Biochemist: What surface does this antibody Fv cover on its target, a halobacterial output domain-containing protein from Natrialbaceae?

The target, possibly one domain of the protein, is: MAHANELPLVIAERIAEREDLTSIDLHPPLYESIDTDALESLLESSDGAVSVSFTYQGYTVHVDGTGSVRLSDPPTGEPQTKAEA

The starting Fv is: VH: DVQLQESGPSLVKPSQTLSLTCSVTGDSDGSARRSWIRKFPGNRLEYMGYVSYKGNTIYNPSLKSRISITRDTSKNQYYLDLNSVTTEDTATYYCANTLDGYWGQGTLVTVSA VL: DIVLTQSPATLSVTPGNSVSLSCRASQSVLILLHWYQQKSHESPRLLIKFASSLQSGIPSRFSGSGSGTDFTLSINSVETEDFGMYFCQQSFGLLLTFGGGTKLEIK

This is the structural model for those sequences.
């Protein structure tokens, strides 16, 4: 499990792998879509009780109480080609 | 719980094609790049390349056109083909999810006449 | 290609002592530098991600530091189970590369 303050990097790396990019090539960056400090604080304070889901780069991002990150296909049924947010 | 398992021959003759399979279980996300990595005698690791979620490939230039990495999403398997092998290709071959640090157990492939 | 240079190549240590292993990158990789341990006849085990993030199940005697081009893996009070190979790996580029490794052996 990553530290809470590394969570934006974990999310970016996971999306970049799906998009055939490096994590530094993702645009816009995660902090423009969600308050990353608030996300980290929420998960750190939750004692494992909280899961968070949000949309970024056309994916649904799932973060569980242990800090594990998973992605799922976009909820709108976007094609499995070069997807858009 | 994610598991990766290599399978294939342990002995290949020079000039032949080395073909390996990686079987993946427990990966509900499916997003990780499907990587092959090898460890030479002497403990040097070489990243060979990957096939991505979208089906694109990146190969180590040192392998040039000898390498092919492909996948079968219906079987949760991906494959390595390395053409025209020589004794210098003798190594332990791993399939891996380097994002999360999951590696197969490794399979030693010896290239010998 | 991003070259990772690890030093020393071999490090002999008496259990109980502390050690530091160096990894230097040929160009900045920011904090996209990771550390693996590999013991004989085992698969690599991820210890540290993002230069300093200790992975779940890894003893707290392991720590990492650095950014840019210079990185260090530290082991406080080496235990006999810690002997083996240590590799750094970068994920800044699409083509991943590994350092040449440091062998940690009993003195």
């Amino acid at each position: 499990m990553a530290h809470a303050n590394e969570l934006p990097l974990v999310i970016a790396e996971r999306i970049a792998e799906r998009e055939d990019l490096t994590s530094i090539d993702l645009h816009p960056p995660l902090y423009e879509s969600i308050d990353t400090d608030a996300l980290e604080s929420l998960l750190e304070s939750s004692d494992g009780a909280v899961s968070v889901s949000f949309t970024y780069q056309g994916y649904t991002v799932h973060v569980d109480g242990t800090g594990s990150v998973r992605l799922s296909d976009p909820p709108t049924g976007e094609p499995q080609t070069k997807a858009e947010a | 719980d994610v598991q990766l398992q290599e399978s294939g021959p342990s002995l290949v003759k020079p000039s032949q094609t080395l073909s390996l399979t990686c079987s993946v279980t427990g990966d509900s996300d499916g997003s990780a790049r499907r990587s092959w990595i090898r460890k030479f005698p002497g403990n040097r690791l070489e990243y060979m390349g990957y096939v991505s979620y979208k089906g694109n490939t990146i190969y180590n230039p040192s392998l040039k056109s000898r390498i092919s990495i492909t996948r079968d999403t219906s079987k949760n398997q991906y494959y390595l083909d390395l053409n025209s092998v020589t004794t210098e290709d003798t190594a332990t071959y791993y399939c891996a999810n380097t994002l999360d640090g999951y590696w197969g157990q490794g399979t030693l492939v010896t290239v010998s006449a | 290609d991003i070259v990772l240079t690890q030093s020393p190549a071999t490090l002999s240590v008496t259990p109980g002592n502390s050690v530091s292993l160096s990894c230097r990158a040929s160009q900045s990789v920011l904090i996209l530098l990771h550390w693996y341990q590999q013991k004989s006849h085992e698969s690599p085990r991820l210890l540290i991600k993002f230069a300093s993030s200790l992975q779940s199940g890894i003893p707290s005697r392991f720590s990492g530091s650095g950014s840019g081009t210079d990185f260090t893996l530290s082991i406080n009070s080496v235990e006999t189970e810690d002997f083996g190979m240590y590799f750094c790996q970068q994920s800044f580029g699409l083509l991943l590369t590994f350092g040449g490794g440091t062998k940690l052996e009993i003195k």

Structural biologist: Mainly an acid-rich helix near the N-terminus and the loop after it. Every structure and binding outcome here is computed, not measured. Numbering is sequential along each chain; binder residues carry VH or VL, and all others are the target's.

Biochemist: How does VL Ile31Val change predicted affinity for the target?

Structural biologist: The isoleucine only grazes Leu9. Predicted affinity is about unchanged. Valine grazes it too, so the missing methyl probably contributes little. The starting design remains our baseline.

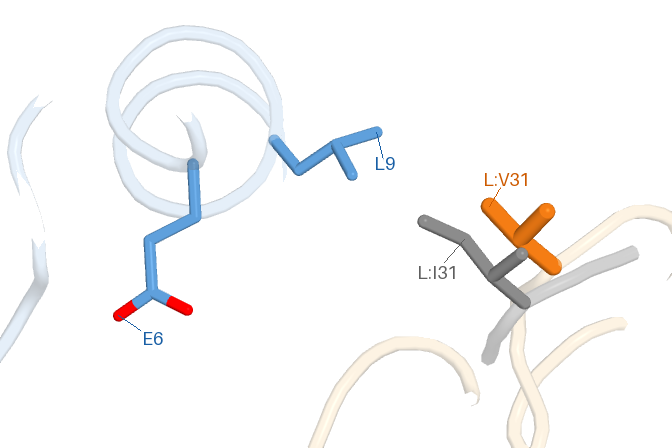
VL Ile31Val near Glu6 and Leu9, with the old side chain gray, the new one orange and target residues blue. Dashes in these pictures mark polar contacts in a single prediction; the text follows the consensus of the predictions, so the two can differ.

Biochemist: Is VH Arg33Ile neutral as far as modelled binding goes?

Structural biologist: The arginine hydrogen-bonds to the backbones of Ala16 and Leu21, and lies against Glu17, bonding to it through its own backbone. The mutation is predicted to be severely detrimental. No reliable pose emerges, perhaps because isoleucine cannot replace those side-chain bonds.

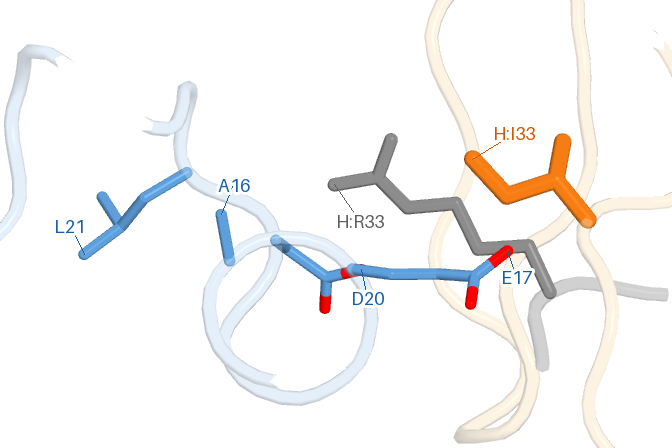
VH Arg33Ile with Ala16, Glu17, Asp20 and Leu21.

Biochemist: After VH Asn56Arg, VL Gln55Glu and VL Phe92Val, is the Fv predicted to bind more or less avidly?

Structural biologist: The asparagine hydrogen-bonds to Asp20, the glutamine brushes Met1, and the phenylalanine rests on Ile24. Less avidly, the model suggests. Arginine bonds to the Asp20 backbone, glutamate finds no steady partner, and valine only skims Thr22 and Ile24. Lost packing may contribute, but no mutation is isolated.

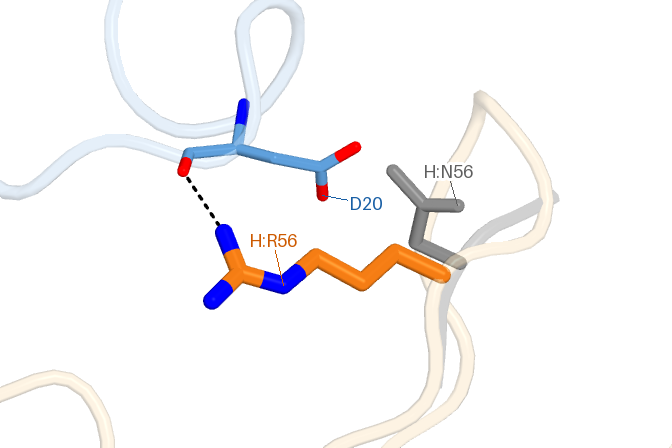
VH Asn56Arg beside Asp20.

Biochemist: What do VH Arg33Phe, VL Phe50Trp and VL Phe92Tyr do to computed affinity?

Structural biologist: VH Arg33 holds the helix end and loop, VL Phe50 covers Glu6, Leu9, Val10 and Glu13, and VL Phe92 meets Ile24. Predicted affinity falls sharply. The pose is too uncertain to interpret, though losing the arginine could suffice, judging by the isoleucine mutant.

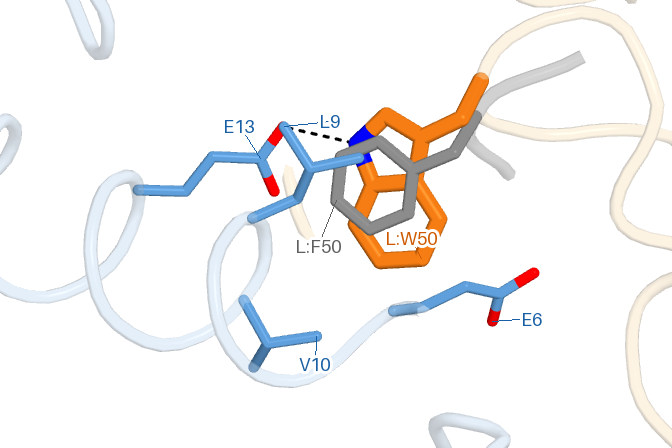
VL Phe50Trp with Glu6, Leu9, Val10 and Glu13.

Biochemist: Is VL Leu94Lys a neutral change?

Structural biologist: The leucine sits against Leu21 and Thr22. The change is predicted to be beneficial, and this mutant becomes the baseline. Lysine keeps the Leu21 contact, forms a salt bridge with Asp20 and bonds to its backbone. VH Arg33 and VH Tyr50 also engage Asp20, while the bonds from VH Arg33 to Ala16 and VH Ser52 to Asp20 disappear. Surrounding the carboxylate with positive charges and donors probably explains the gain.

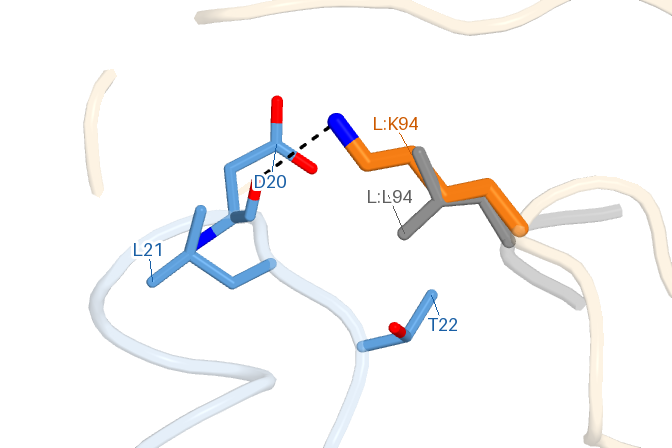
VL Leu94Lys with Asp20, Leu21 and Thr22.

Biochemist: After VH Tyr50Trp, is modelled binding more or less avid?

Structural biologist: The tyrosine now presses against Asp20 and hydrogen-bonds to it. Much less avid, by prediction. Tryptophan scarcely meets Asp20, and VH Asp29 loses Arg18, Arg70 and Leu71. The larger ring lacks the hydroxyl and may shift the whole fit.

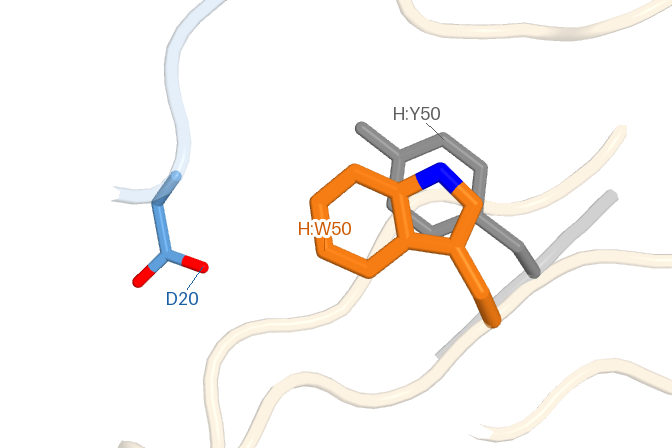
VH Tyr50Trp beside Asp20.

Biochemist: How do VH Ser31Gly, VH Ala32Val and VH Ile58Leu change computed affinity?

Structural biologist: The serine touches Arg14 and hydrogen-bonds to Arg18, the alanine grazes Glu17, and the isoleucine has no lasting contact. They raise predicted affinity, so all three join the baseline. Glycine makes a backbone-to-backbone bond with Arg18, valine brushes Arg14 and Glu17, and leucine stays uninvolved. VH Asp29 trades its earlier contacts for a salt bridge to Arg18, VH Arg33 gains one to Glu17, and VL Ile31 settles onto Leu9. CDR-H1 may be seating better, though no single mutation can take the credit.

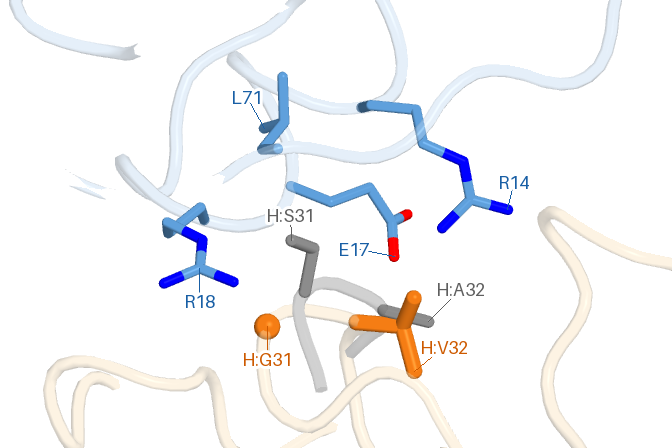
VH Ser31Gly and VH Ala32Val with Arg14, Glu17, Arg18 and Leu71.

Biochemist: Is VL Phe50Val expected to be neutral for binding?

Structural biologist: That ring spans Glu6, Leu9, Val10 and Glu13. No, the model finds the mutation detrimental. Valine retains only Glu6, apparently being too small to cover successive helical turns.

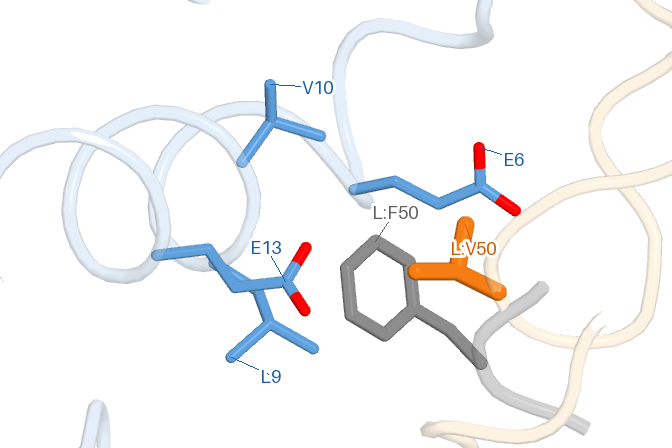
VL Phe50Val with Glu6, Leu9, Val10 and Glu13.

Biochemist: With VH Leu99Phe, is the Fv predicted to bind more or less avidly?

Structural biologist: This CDR-H3 leucine nestles against Glu13, Arg14 and Glu17. Far less avidly, in the prediction. Phenylalanine contacts Val10 instead of Glu17, and both the VH Gly31 bond to Arg18 and the VL Lys49 salt bridge to Glu13 vanish. Its bulk probably displaces neighbouring contacts.

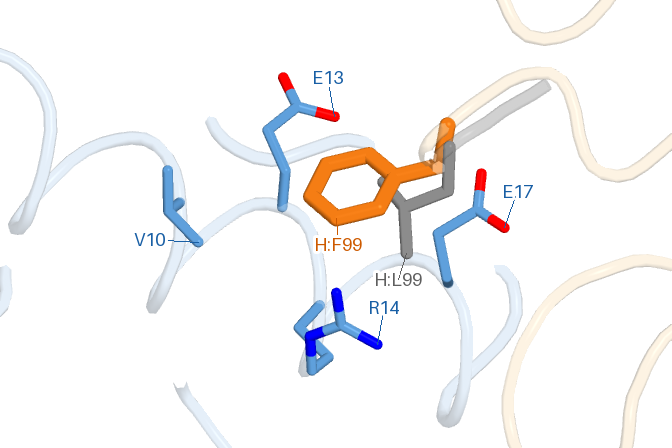
VH Leu99Phe with Val10, Glu13, Arg14 and Glu17.

Biochemist: How does VL Leu54His affect predicted affinity?

Structural biologist: In the baseline, the leucine just brushes Met1. Computed affinity stays about level, and the baseline stands. Histidine makes no steady contact, so there is probably little at stake here.

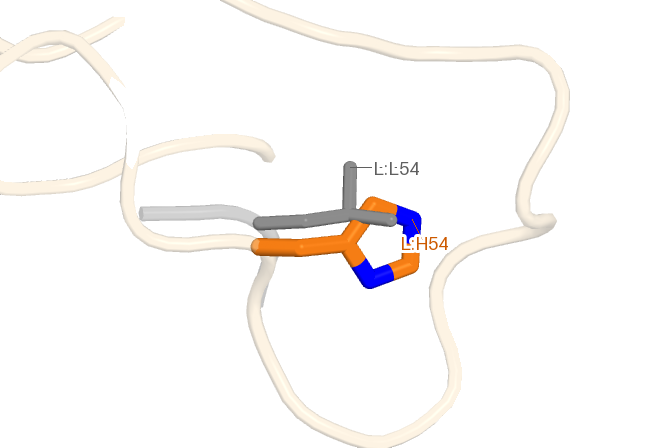
VL Leu54His, with no target residue near enough to draw.

Biochemist: Are VH Asp100Glu, VL Phe92Tyr and VL Lys94Met neutral together?

Structural biologist: The aspartate pairs with Arg14, the phenylalanine meets Ile24, and the lysine touches Leu21 and bonds to the Asp20 backbone. No, they are predicted to be detrimental. Glutamate and tyrosine preserve their contacts, but methionine lies on Leu21 and Thr22, and VH Arg33 loses its Asp20 salt bridge. The VH Gly31 bond also goes. Removing the lysine is the likeliest cause, though it is not isolated.

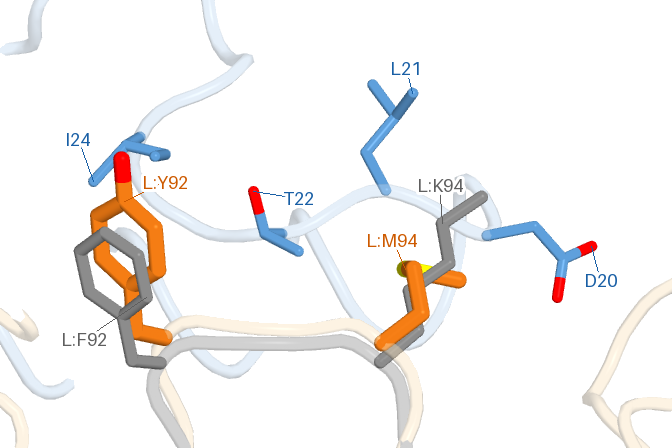
VL Lys94Met and VL Phe92Tyr with Asp20, Leu21, Thr22 and Ile24.

Biochemist: After VL Ile31Val, VL Lys49Arg and VL Phe92Leu, is predicted binding more or less avid?

Structural biologist: The isoleucine rests on Leu9, the framework lysine pairs with Glu13, and the phenylalanine covers Ile24. More avid, the model suggests, making this the baseline. Arginine pairs with Glu6 instead, and VL Gln55 gains a hydrogen bond there. Leucine keeps Ile24, valine only grazes Leu9, and VH Arg33 loses its Glu17 salt bridge. The network around Glu6 plausibly helps, but the contributions cannot be separated.

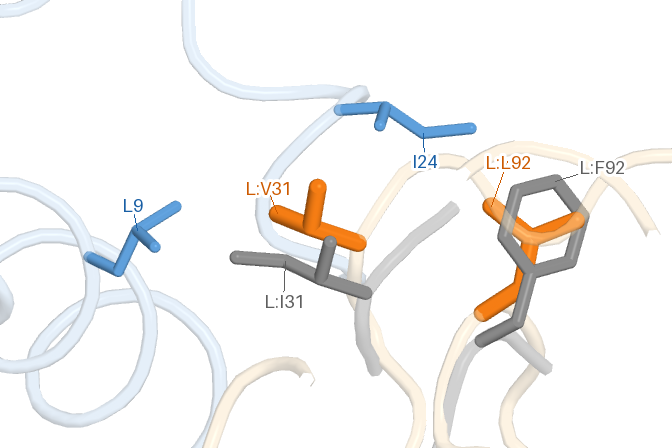
VL Phe92Leu and VL Ile31Val with Leu9 and Ile24.

Biochemist: How does VH Asn56Lys change computed affinity?

Structural biologist: The asparagine lies against Asp20 and hydrogen-bonds to it. Predicted affinity hardly moves, so the baseline stays. Lysine keeps the packing without the bond or a salt bridge; perhaps Asp20 already has enough partners.

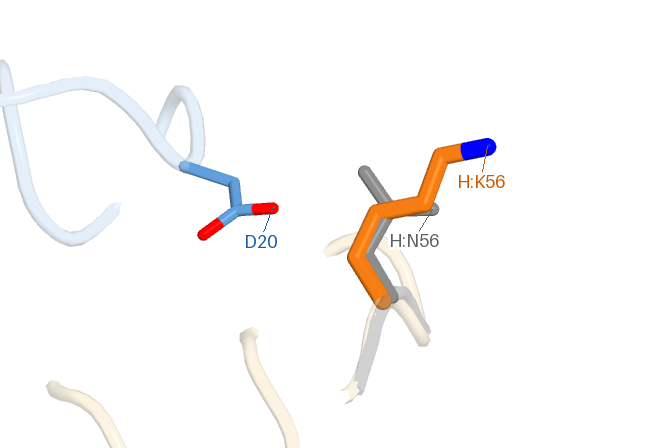
VH Asn56Lys beside Asp20.

Biochemist: Is combining VL Ser53Lys, VL Gln55Arg and VL Lys94His neutral?

Structural biologist: The serine and glutamine hydrogen-bond to Glu6, and the lysine pairs with Asp20. No, it is expected to weaken binding. VL Lys53 touches Glu6 but bonds to the Ala4 backbone, and VL Arg55 has no stable partner. Histidine rests on Leu21 and Thr22, while VH Arg33 and VH Tyr50 release Asp20. Disruption at either acidic site could be responsible.

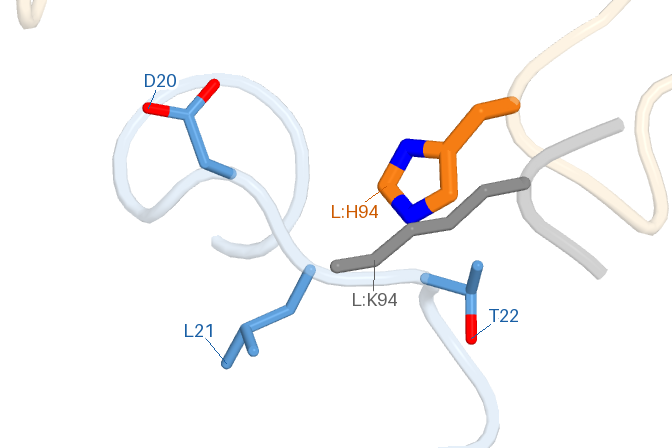
VL Lys94His with Asp20, Leu21 and Thr22.

Biochemist: With VH Asn56His, VH Leu99Trp and VL Leu30Ile, is predicted binding more or less avid?

Structural biologist: The asparagine bonds to Asp20, VH Leu99 meets Glu13, Arg14 and Glu17, and VL Leu30 skims Ile24. Far less avid, as modelled. Histidine and isoleucine preserve their contacts, but tryptophan swaps Glu17 for Val10, and the bonds from VH Gly31 and VL Gln55 are lost. The resemblance to VH Leu99Phe suggests excess bulk again.

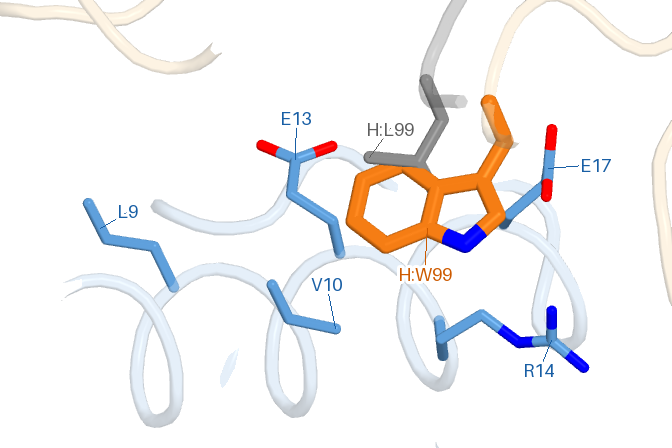
VH Leu99Trp with Leu9, Val10, Glu13, Arg14 and Glu17.

Biochemist: What do VH Tyr53Met, VL Val31Ile and VL Ser53Arg do to modelled affinity?

Structural biologist: The tyrosine leans on Arg18, the valine grazes Leu9, and the serine bonds to Glu6. They lower predicted affinity. Methionine keeps Arg18 and isoleucine sits against Leu9, but the new arginine touches Glu6 without bonding. VL Gln55 loses its bond too, and VL Arg49 switches to Glu13. Dismantling the Glu6 network is a likely, unproven cause.

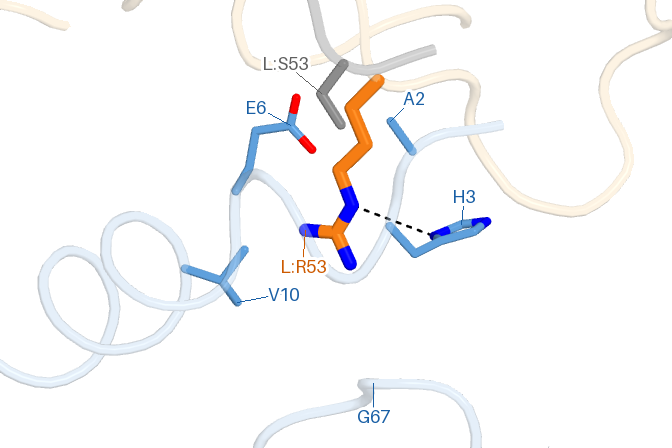
VL Ser53Arg with Ala2, His3, Glu6, Val10 and Gly67.

Biochemist: Which design is best overall?

Structural biologist: The one carrying VH Ser31Gly, VH Ala32Val, VH Ile58Leu, VL Ile31Val, VL Lys49Arg, VL Phe92Leu and VL Leu94Lys. It is predicted to bind far better than the start, with a confidently modelled interface.

Its sequence is: VH: DVQLQESGPSLVKPSQTLSLTCSVTGDSDGGVRRSWIRKFPGNRLEYMGYVSYKGNTLYNPSLKSRISITRDTSKNQYYLDLNSVTTEDTATYYCANTLDGYWGQGTLVTVSA VL: DIVLTQSPATLSVTPGNSVSLSCRASQSVLVLLHWYQQKSHESPRLLIRFASSLQSGIPSRFSGSGSGTDFTLSINSVETEDFGMYFCQQSLGKLLTFGGGTKLEIK

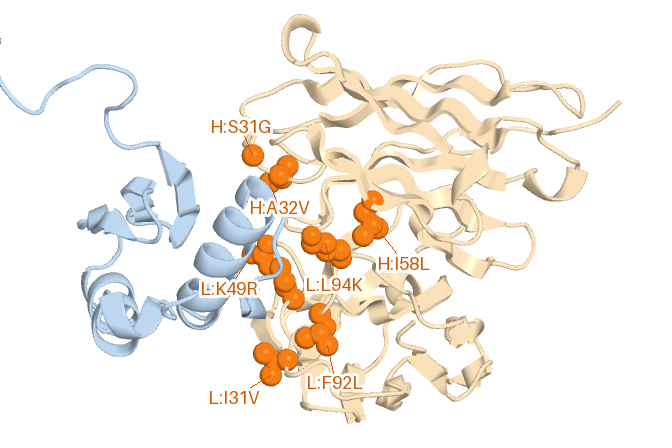
The final complex, with the target pale blue, the binder pale orange and side chains that differ from the start as orange spheres.

Biochemist: So what does this target want from a binder?

Structural biologist: The predictions favor well-placed positive charges and hydrogen-bond donors: VH Arg33, VH Tyr50 and VL Lys94 around Asp20, and VL Arg49, VL Ser53 and VL Gln55 around Glu6. Along the helix, they favor the broad ring of VL Phe50 and the moderate size of VH Leu99. Arg14 and Arg18 suit the acids VH Asp29 and VH Asp100, with little VH Gly31 alongside.

They disfavor hydrophobic replacements for VH Arg33, aromatics replacing VH Leu99, tryptophan replacing VH Tyr50, shrinking VL Phe50 and giving up VL Lys94. Positive charge alone is not enough: mutants with long basic residues replacing VL Ser53 lose bonds to Glu6 and have lower predicted affinity.